We started from an antibody Fv positioned against a helical stretch of a DUF892 family protein from Bradyrhizobium.

The target sequence: MSRSVELIVEGYVRLNDRDALEGILTHRQDLLRQLVAVTGVDPKQAIAQVSEEITIIEAGLATLVPE

The starting design: VH: EVQLVESGGGLVQPGGSLRLSCATSGFTFRDFFMSWVRQAPGKGLVWIGEVRYSNSNKNYTPSLKDQFTISRDNAKNTLYLQMNSLRAEDTAVYYCTRISFKSLENPAYPLDYWGQGTLVTVSS VL: DIQMTQSPSSLSASVGDRVTITCRASQDISKFLNWYQQKPGKAPKLLIYYADNLESGVPSRFSGSGSGTDFTFTISSLQPEDIATYYCQQELSSPYTFGQGTKLEIK

Structure prediction before any mutation:
Amino acid sequence: MSRSVELIVEGYVRLNDRDALEGILTHRQDLLRQLVAVTGVDPKQAIAQVSEEITIIEAGLATLVPE
Amino acid sequence: EVQLVESGGGLVQPGGSLRLSCATSGFTFRDFFMSWVRQAPGKGLVWIGEVRYSNSNKNYTPSLKDQFTISRDNAKNTLYLQMNSLRAEDTAVYYCTRISFKSLENPAYPLDYWGQGTLVTVSS
Amino acid sequence: DIQMTQSPSSLSASVGDRVTITCRASQDISKFLNWYQQKPGKAPKLLIYYADNLESGVPSRFSGSGSGTDFTFTISSLQPEDIATYYCQQELSSPYTFGQGTKLEIK
Repeated sequence: MSRSVELIVEGYVRLNDRDALEGILTHRQDLLRQLVAVTGVDPKQAIAQVSEEITIIEAGLATLVPE
Repeated sequence: EVQLVESGGGLVQPGGSLRLSCATSGFTFRDFFMSWVRQAPGKGLVWIGEVRYSNSNKNYTPSLKDQFTISRDNAKNTLYLQMNSLRAEDTAVYYCTRISFKSLENPAYPLDYWGQGTLVTVSS
Repeated sequence: DIQMTQSPSSLSASVGDRVTITCRASQDISKFLNWYQQKPGKAPKLLIYYADNLESGVPSRFSGSGSGTDFTFTISSLQPEDIATYYCQQELSSPYTFGQGTKLEIK
């Protein structure tokens, strides 16, 4: 579930690529907001998955060295 | 403490151009989205647009998109507003604002800090 | 664009009164609504985000509620320093439009 995101984040952390991690973070935050706004369908599983991915990305960003 | 200080306002003739600056301090500028909001004298707030982490990711009020350009300089911790083809209806106080993502439980992007504003007057 | 309509446009109340301001969105915005306070001559200040969450440092007499299209802002016991214009703002989708404002005066 989150393993591919963990590998992607690990890769960008090794590259110290803040722009890439911020791009992925922004995309997932926007997706979370879209999912919570859905009416008529309860996307709990998708919300939980996206939330976990955001947590992984934020943890990666927190390990970067300052520019 | 978080500070947002706008500058560059003043009197400009119709058709003219002006660039506003917002100097920031007290937070890690590159970690936040930024926005401009304006308020004509005696009137309400009008959202102009935002710039996210980089200058490649911006959103605008559609009717203002051709006239205004928002940009950021992360090395100088400064937000900019370029205003072109100014008209009398663009007379307003222009506010620099910071956007903060709150939490996964409350995934909001409110305008959590505002500068004091800079007045732009478009008059012949 | 999502239009935000506030009611009333202005009101006058006494210290200690319960004050209620409403905000209606032209379409369902879930809880993506914020409330701001603008005191005379000052910049706006965030009070409430995501419909009902109080911003840090904001007095507990302020509260918000609602979801979908109808939202309410309440001051439980009006204080003299609450003289201001209050704005709602939707942030579901760009452009992130404001309501026209509610001017609150104290008798």

Every structure and binding outcome here came from computational prediction, not measurement. Numbering runs sequentially along each chain. Binder residues are marked heavy or light, and the rest are the target's.

Target R33 sat at the center, salt-bridged to light E91 and surrounded by heavy P107, heavy Y109 and light F32. Nearby, heavy R52 paired with D30, heavy F101 rested on Q29, and heavy L104 reached S51 and I54. This was our first reference, the best design so far, on which mutations were built.

## Design 1

When we introduced F to Q at heavy 101, Y to S at heavy 109, S to I at light 30 and L to K at light 92, we saw far looser predicted binding. The model found no reliable pose. Heavy Y109 had hydrogen-bonded to Q29 and lain against R33, so losing both heavy-chain rings plausibly hurt.

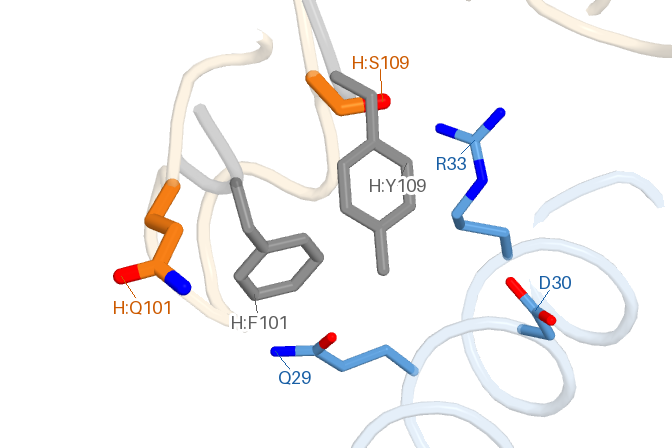
Heavy Y109S and F101Q overlaid on the earlier pose near Q29, D30 and R33, with old side chains gray, new ones orange and target residues blue. Each close-up shows one of several predicted models, with close polar atoms joined by dashes; the text counts only contacts that most of the models share.

## Design 2

With L to V at heavy 104, the binder was predicted to bind more avidly. Valine kept S51 and I54 and added L32, while heavy D31 gained a salt bridge to R18. The shorter, branched side chain may have fitted this largely nonpolar patch better. This became the reference.

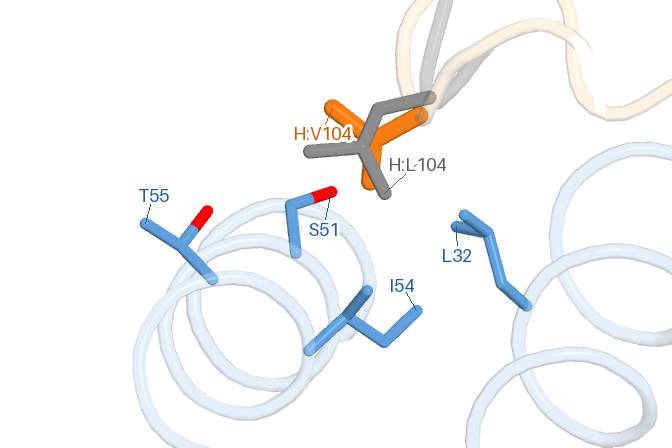
Heavy L104V beside L32, S51, I54 and T55.

## Design 3

We checked F to Y at heavy 101 in silico, and it looked like a wash. Either ring lay against Q29, and the hydroxyl found no partner. Heavy R30 lost the reference's salt bridges to D19 and E22 at little apparent cost. We kept the reference.

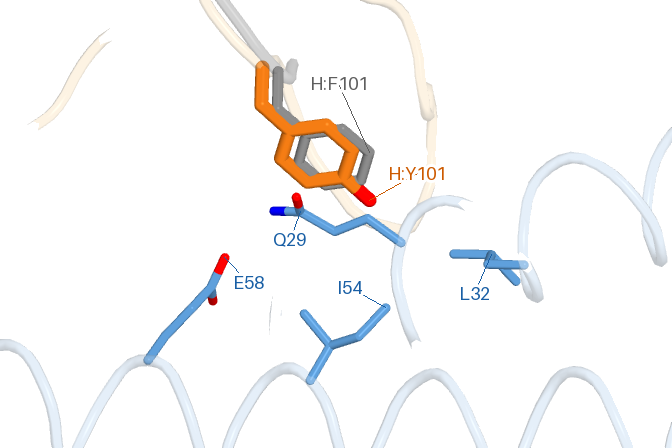
Heavy F101Y with Q29, L32, I54 and E58.

## Design 4

Introducing F to G at heavy 101 and L to F at light 92 left predicted binding steady, and the reference stood. Glycine gave up Q29, while phenylalanine, like leucine, only grazed R33 and A37. Heavy Y53 gained L25 contact and a hydrogen bond to Q29, perhaps offsetting the missing ring and the loss of heavy D31's salt bridge.

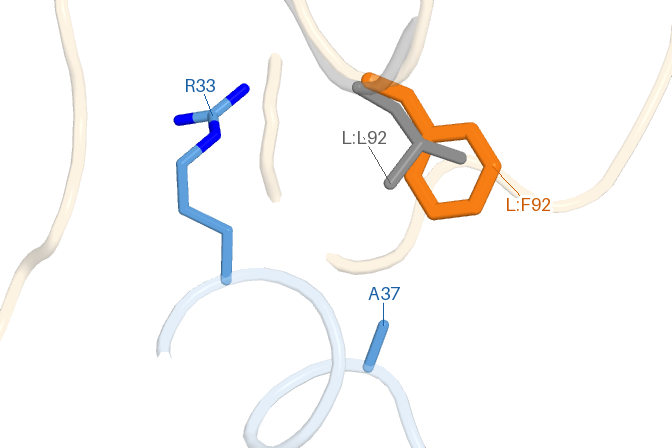
Light L92F near R33 and A37.

## Design 5

With F to L at heavy 101 and A to Y at heavy 108, the binder was expected to bind far less avidly. No convincing pose emerged. Alanine had just brushed R33, so tyrosine may have crowded that site, though neither mutation was tested alone.

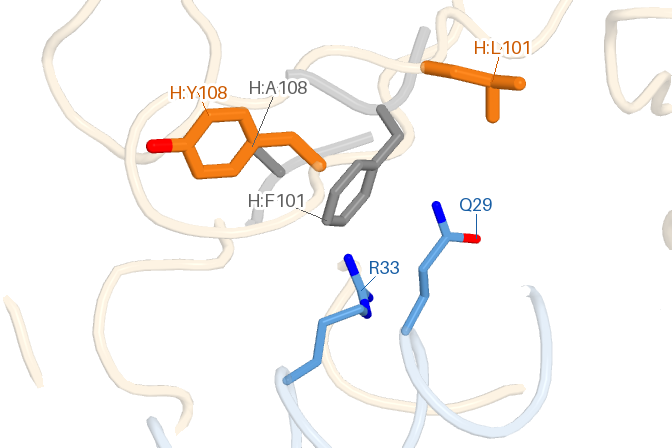
Heavy F101L and A108Y near Q29 and R33.

## Design 6

In silico, Y to T at heavy 53 with E to F at light 91 looked like a major downgrade. The placement became uncertain. Tyrosine had leaned on E22, and glutamate had paired with R33. Phenylalanine cannot make that salt bridge, a likely but unproven cause.

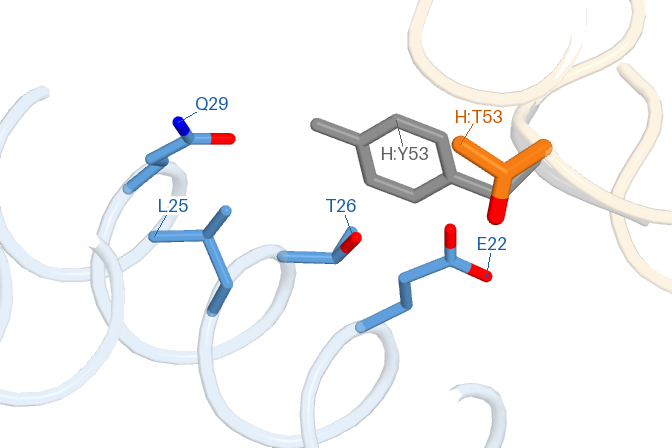
Heavy Y53T overlaid on the earlier pose near E22, L25, T26 and Q29.

## Design 7

When we introduced N to R at heavy 57, F to S at heavy 101, E to S at heavy 105 and E to D at light 91, predicted binding held steady. Arginine settled against T26, heavy S101 scarcely reached Q29, and heavy 105 stayed clear of the target. Aspartate preserved the salt bridge and backbone hydrogen bond with R33, suggesting either acid could serve. The reference stayed.

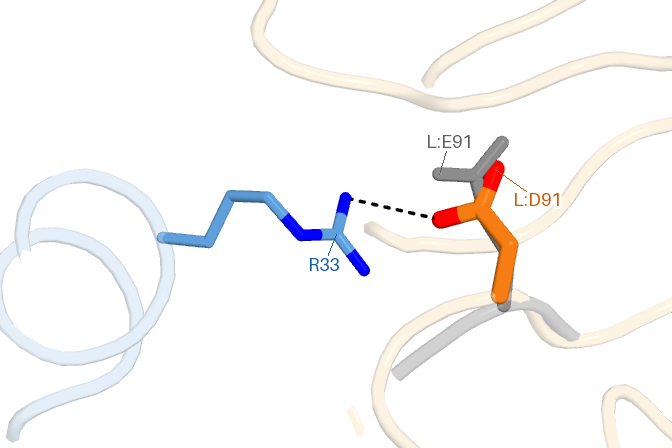
Light E91D beside R33.

## Design 8

With R to L at heavy 30, F to L at heavy 101, S to N at light 30 and Y to H at light 50, the modelled binder held on far less avidly. It had no dependable pose. Leucine could not replace arginine's salt bridges to D19 and E22, but design 3 had tolerated losing those, so the cause remained unclear.

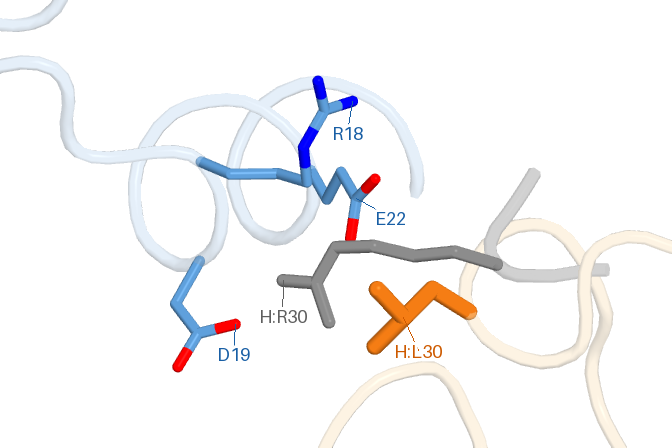
Heavy R30L near R18, D19 and E22.

## Design 9

We checked E to D at light 91 with L to W at light 92, and the computed result was an upgrade. Aspartate held R33. Where leucine had hardly touched the target, tryptophan spread over Q34 and A37, with its backbone hydrogen-bonded to R33. That broad ring plausibly helped, though it was never tested alone.

Meanwhile, heavy Y109 switched its hydrogen bond from Q29 to D30, and heavy Y53 engaged L25 and Q29. Both mutations entered the reference.

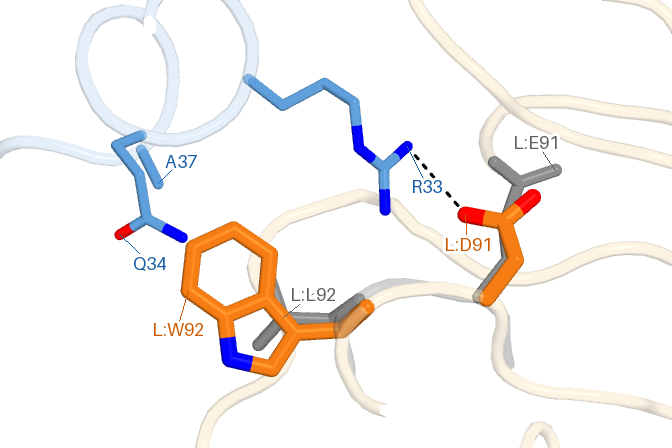
Light L92W and E91D with R33, Q34 and A37.

## Design 10

Introducing R to K at heavy 30, Y to E at heavy 109, F to E at light 32 and Y to S at light 50 gave far looser predicted binding. The model could not settle on a pose. Two rings flanking R33 had become acids, one beside the already negative D30, which probably cost packing and added repulsion.

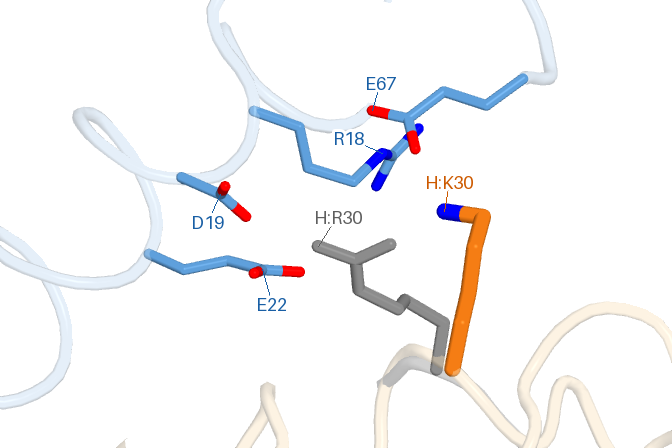
Heavy R30K overlaid on the earlier pose near R18, D19, E22 and E67.

## Design 11

With F to H at heavy 101, V to I at heavy 104, A to G at heavy 108 and W to L at light 92, expected avidity for the target fell sharply. Histidine only skimmed Q29, isoleucine lost I54, and leucine kept the backbone bond to R33 but surrendered Q34 and A37. Thinner packing at several sites may have added up.

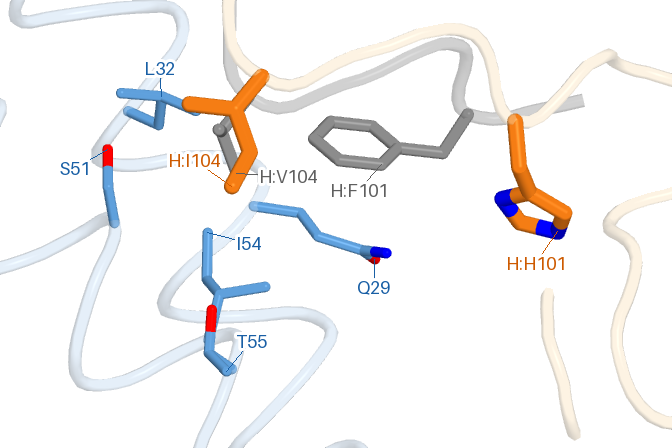
Heavy V104I and F101H near Q29, L32, S51 and I54.

## Design 12

Checked in silico, S to R at heavy 100 looked like a downgrade. Neither residue made lasting contact with the target, so the contacts offered no explanation.

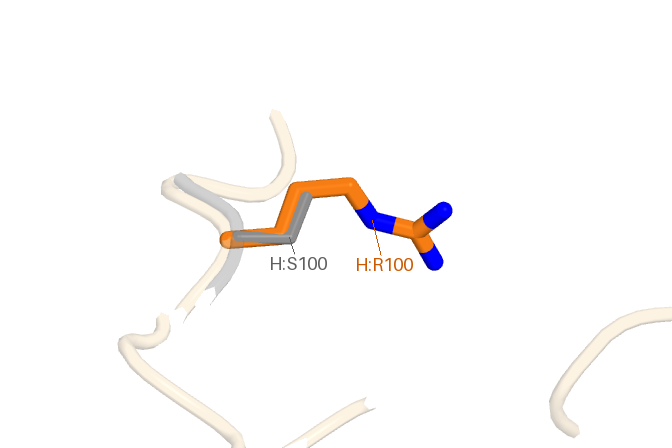
Heavy S100R, with no target residue close enough to draw.

## Design 13

When we introduced F to Y at heavy 33 and D to T at light 91, predicted binding was much looser. No trustworthy pose remained. Phenylalanine had only brushed T26 and Q29, whereas aspartate had paired with R33. As in design 6, the lost charge was the natural suspect.

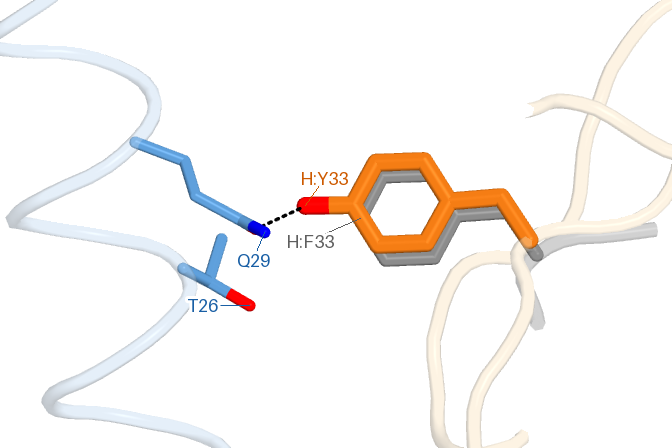
Heavy F33Y near T26 and Q29.

## Design 14

With F to W at heavy 101 and F to D at light 32, the binder was predicted to bind much less avidly. Its position was again unresolved. Light F32 had covered R33 and V36, nonpolar packing that an acid probably could not replace, although the bulkier tryptophan may also have contributed.

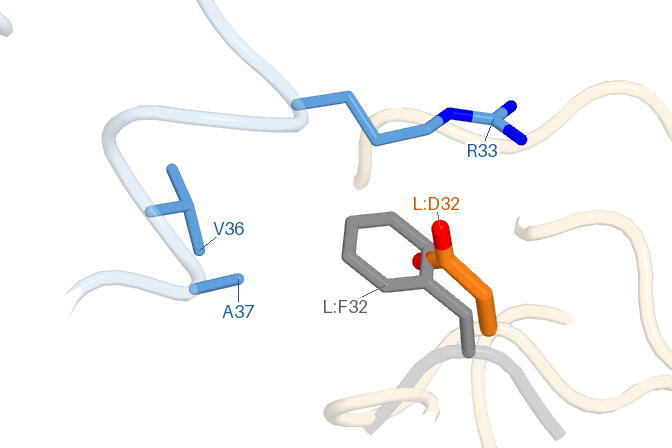
Light F32D beside R33, V36 and A37.

## Design 15

We checked F to Y at heavy 101, K to P at heavy 102, L to F at heavy 111 and Y to M at light 50, and in silico they looked like an upgrade. Tyrosine moved from Q29 to hydrogen-bond with E58, while proline, replacing a lysine without steady contacts, took over Q29. Heavy 111 stayed off the target, and light 50 still only grazed V36.

Since tyrosine alone had been neutral in design 3, proline may have reshaped the loop to aim its hydroxyl. All four mutations were carried forward.

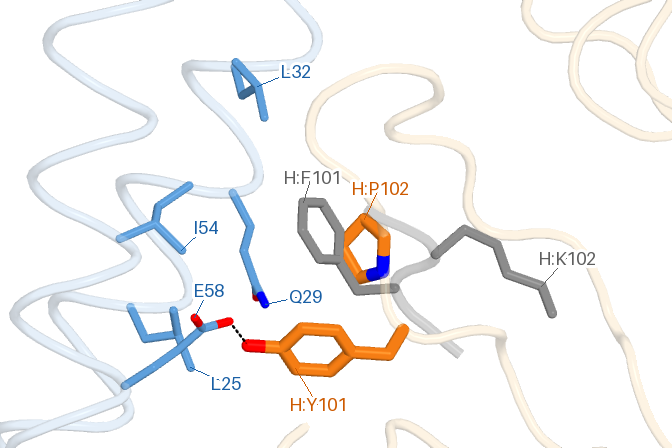
Heavy F101Y and K102P with L25, Q29, L32, I54 and E58.

## What the target wanted

Design 15 was the best overall, with a confidently modelled interface and far better predicted binding than the start.

Its sequence: VH: EVQLVESGGGLVQPGGSLRLSCATSGFTFRDFFMSWVRQAPGKGLVWIGEVRYSNSNKNYTPSLKDQFTISRDNAKNTLYLQMNSLRAEDTAVYYCTRISYPSVENPAYPFDYWGQGTLVTVSS VL: DIQMTQSPSSLSASVGDRVTITCRASQDISKFLNWYQQKPGKAPKLLIYMADNLESGVPSRFSGSGSGTDFTFTISSLQPEDIATYYCQQDWSSPYTFGQGTKLEIK

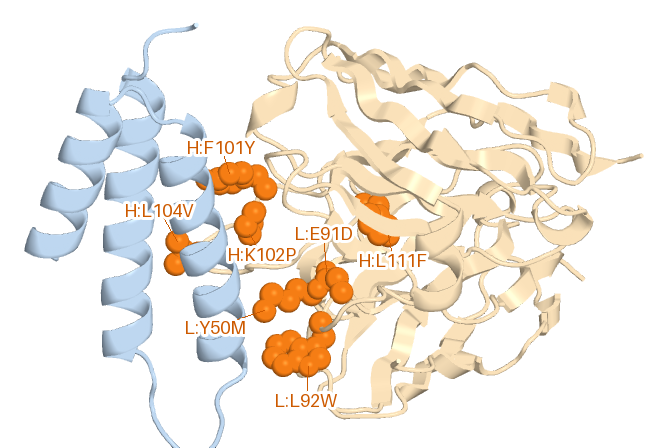
The final complex, with the target pale blue, the binder pale orange and side chains differing from the start as orange spheres.

The predictions favored an acid at light 91 for R33, surrounded by the rings of light F32, heavy P107 and heavy Y109. They favored a broad aromatic at light 92 over Q34 and A37, and a compact valine at heavy 104 near S51. Heavy R52 and Y109 supplied polar partners for D30, and heavy Y53 did so for Q29. Heavy 101 could do without a ring, but the best design used tyrosine there to reach E58, beside proline at heavy 102.

The predictions argued against arginine at heavy 100. Less certainly, because these mutations came in groups, they also argued against neutralizing light 91, adding bulk at heavy 108, or stripping the rings from light 32 and heavy 109.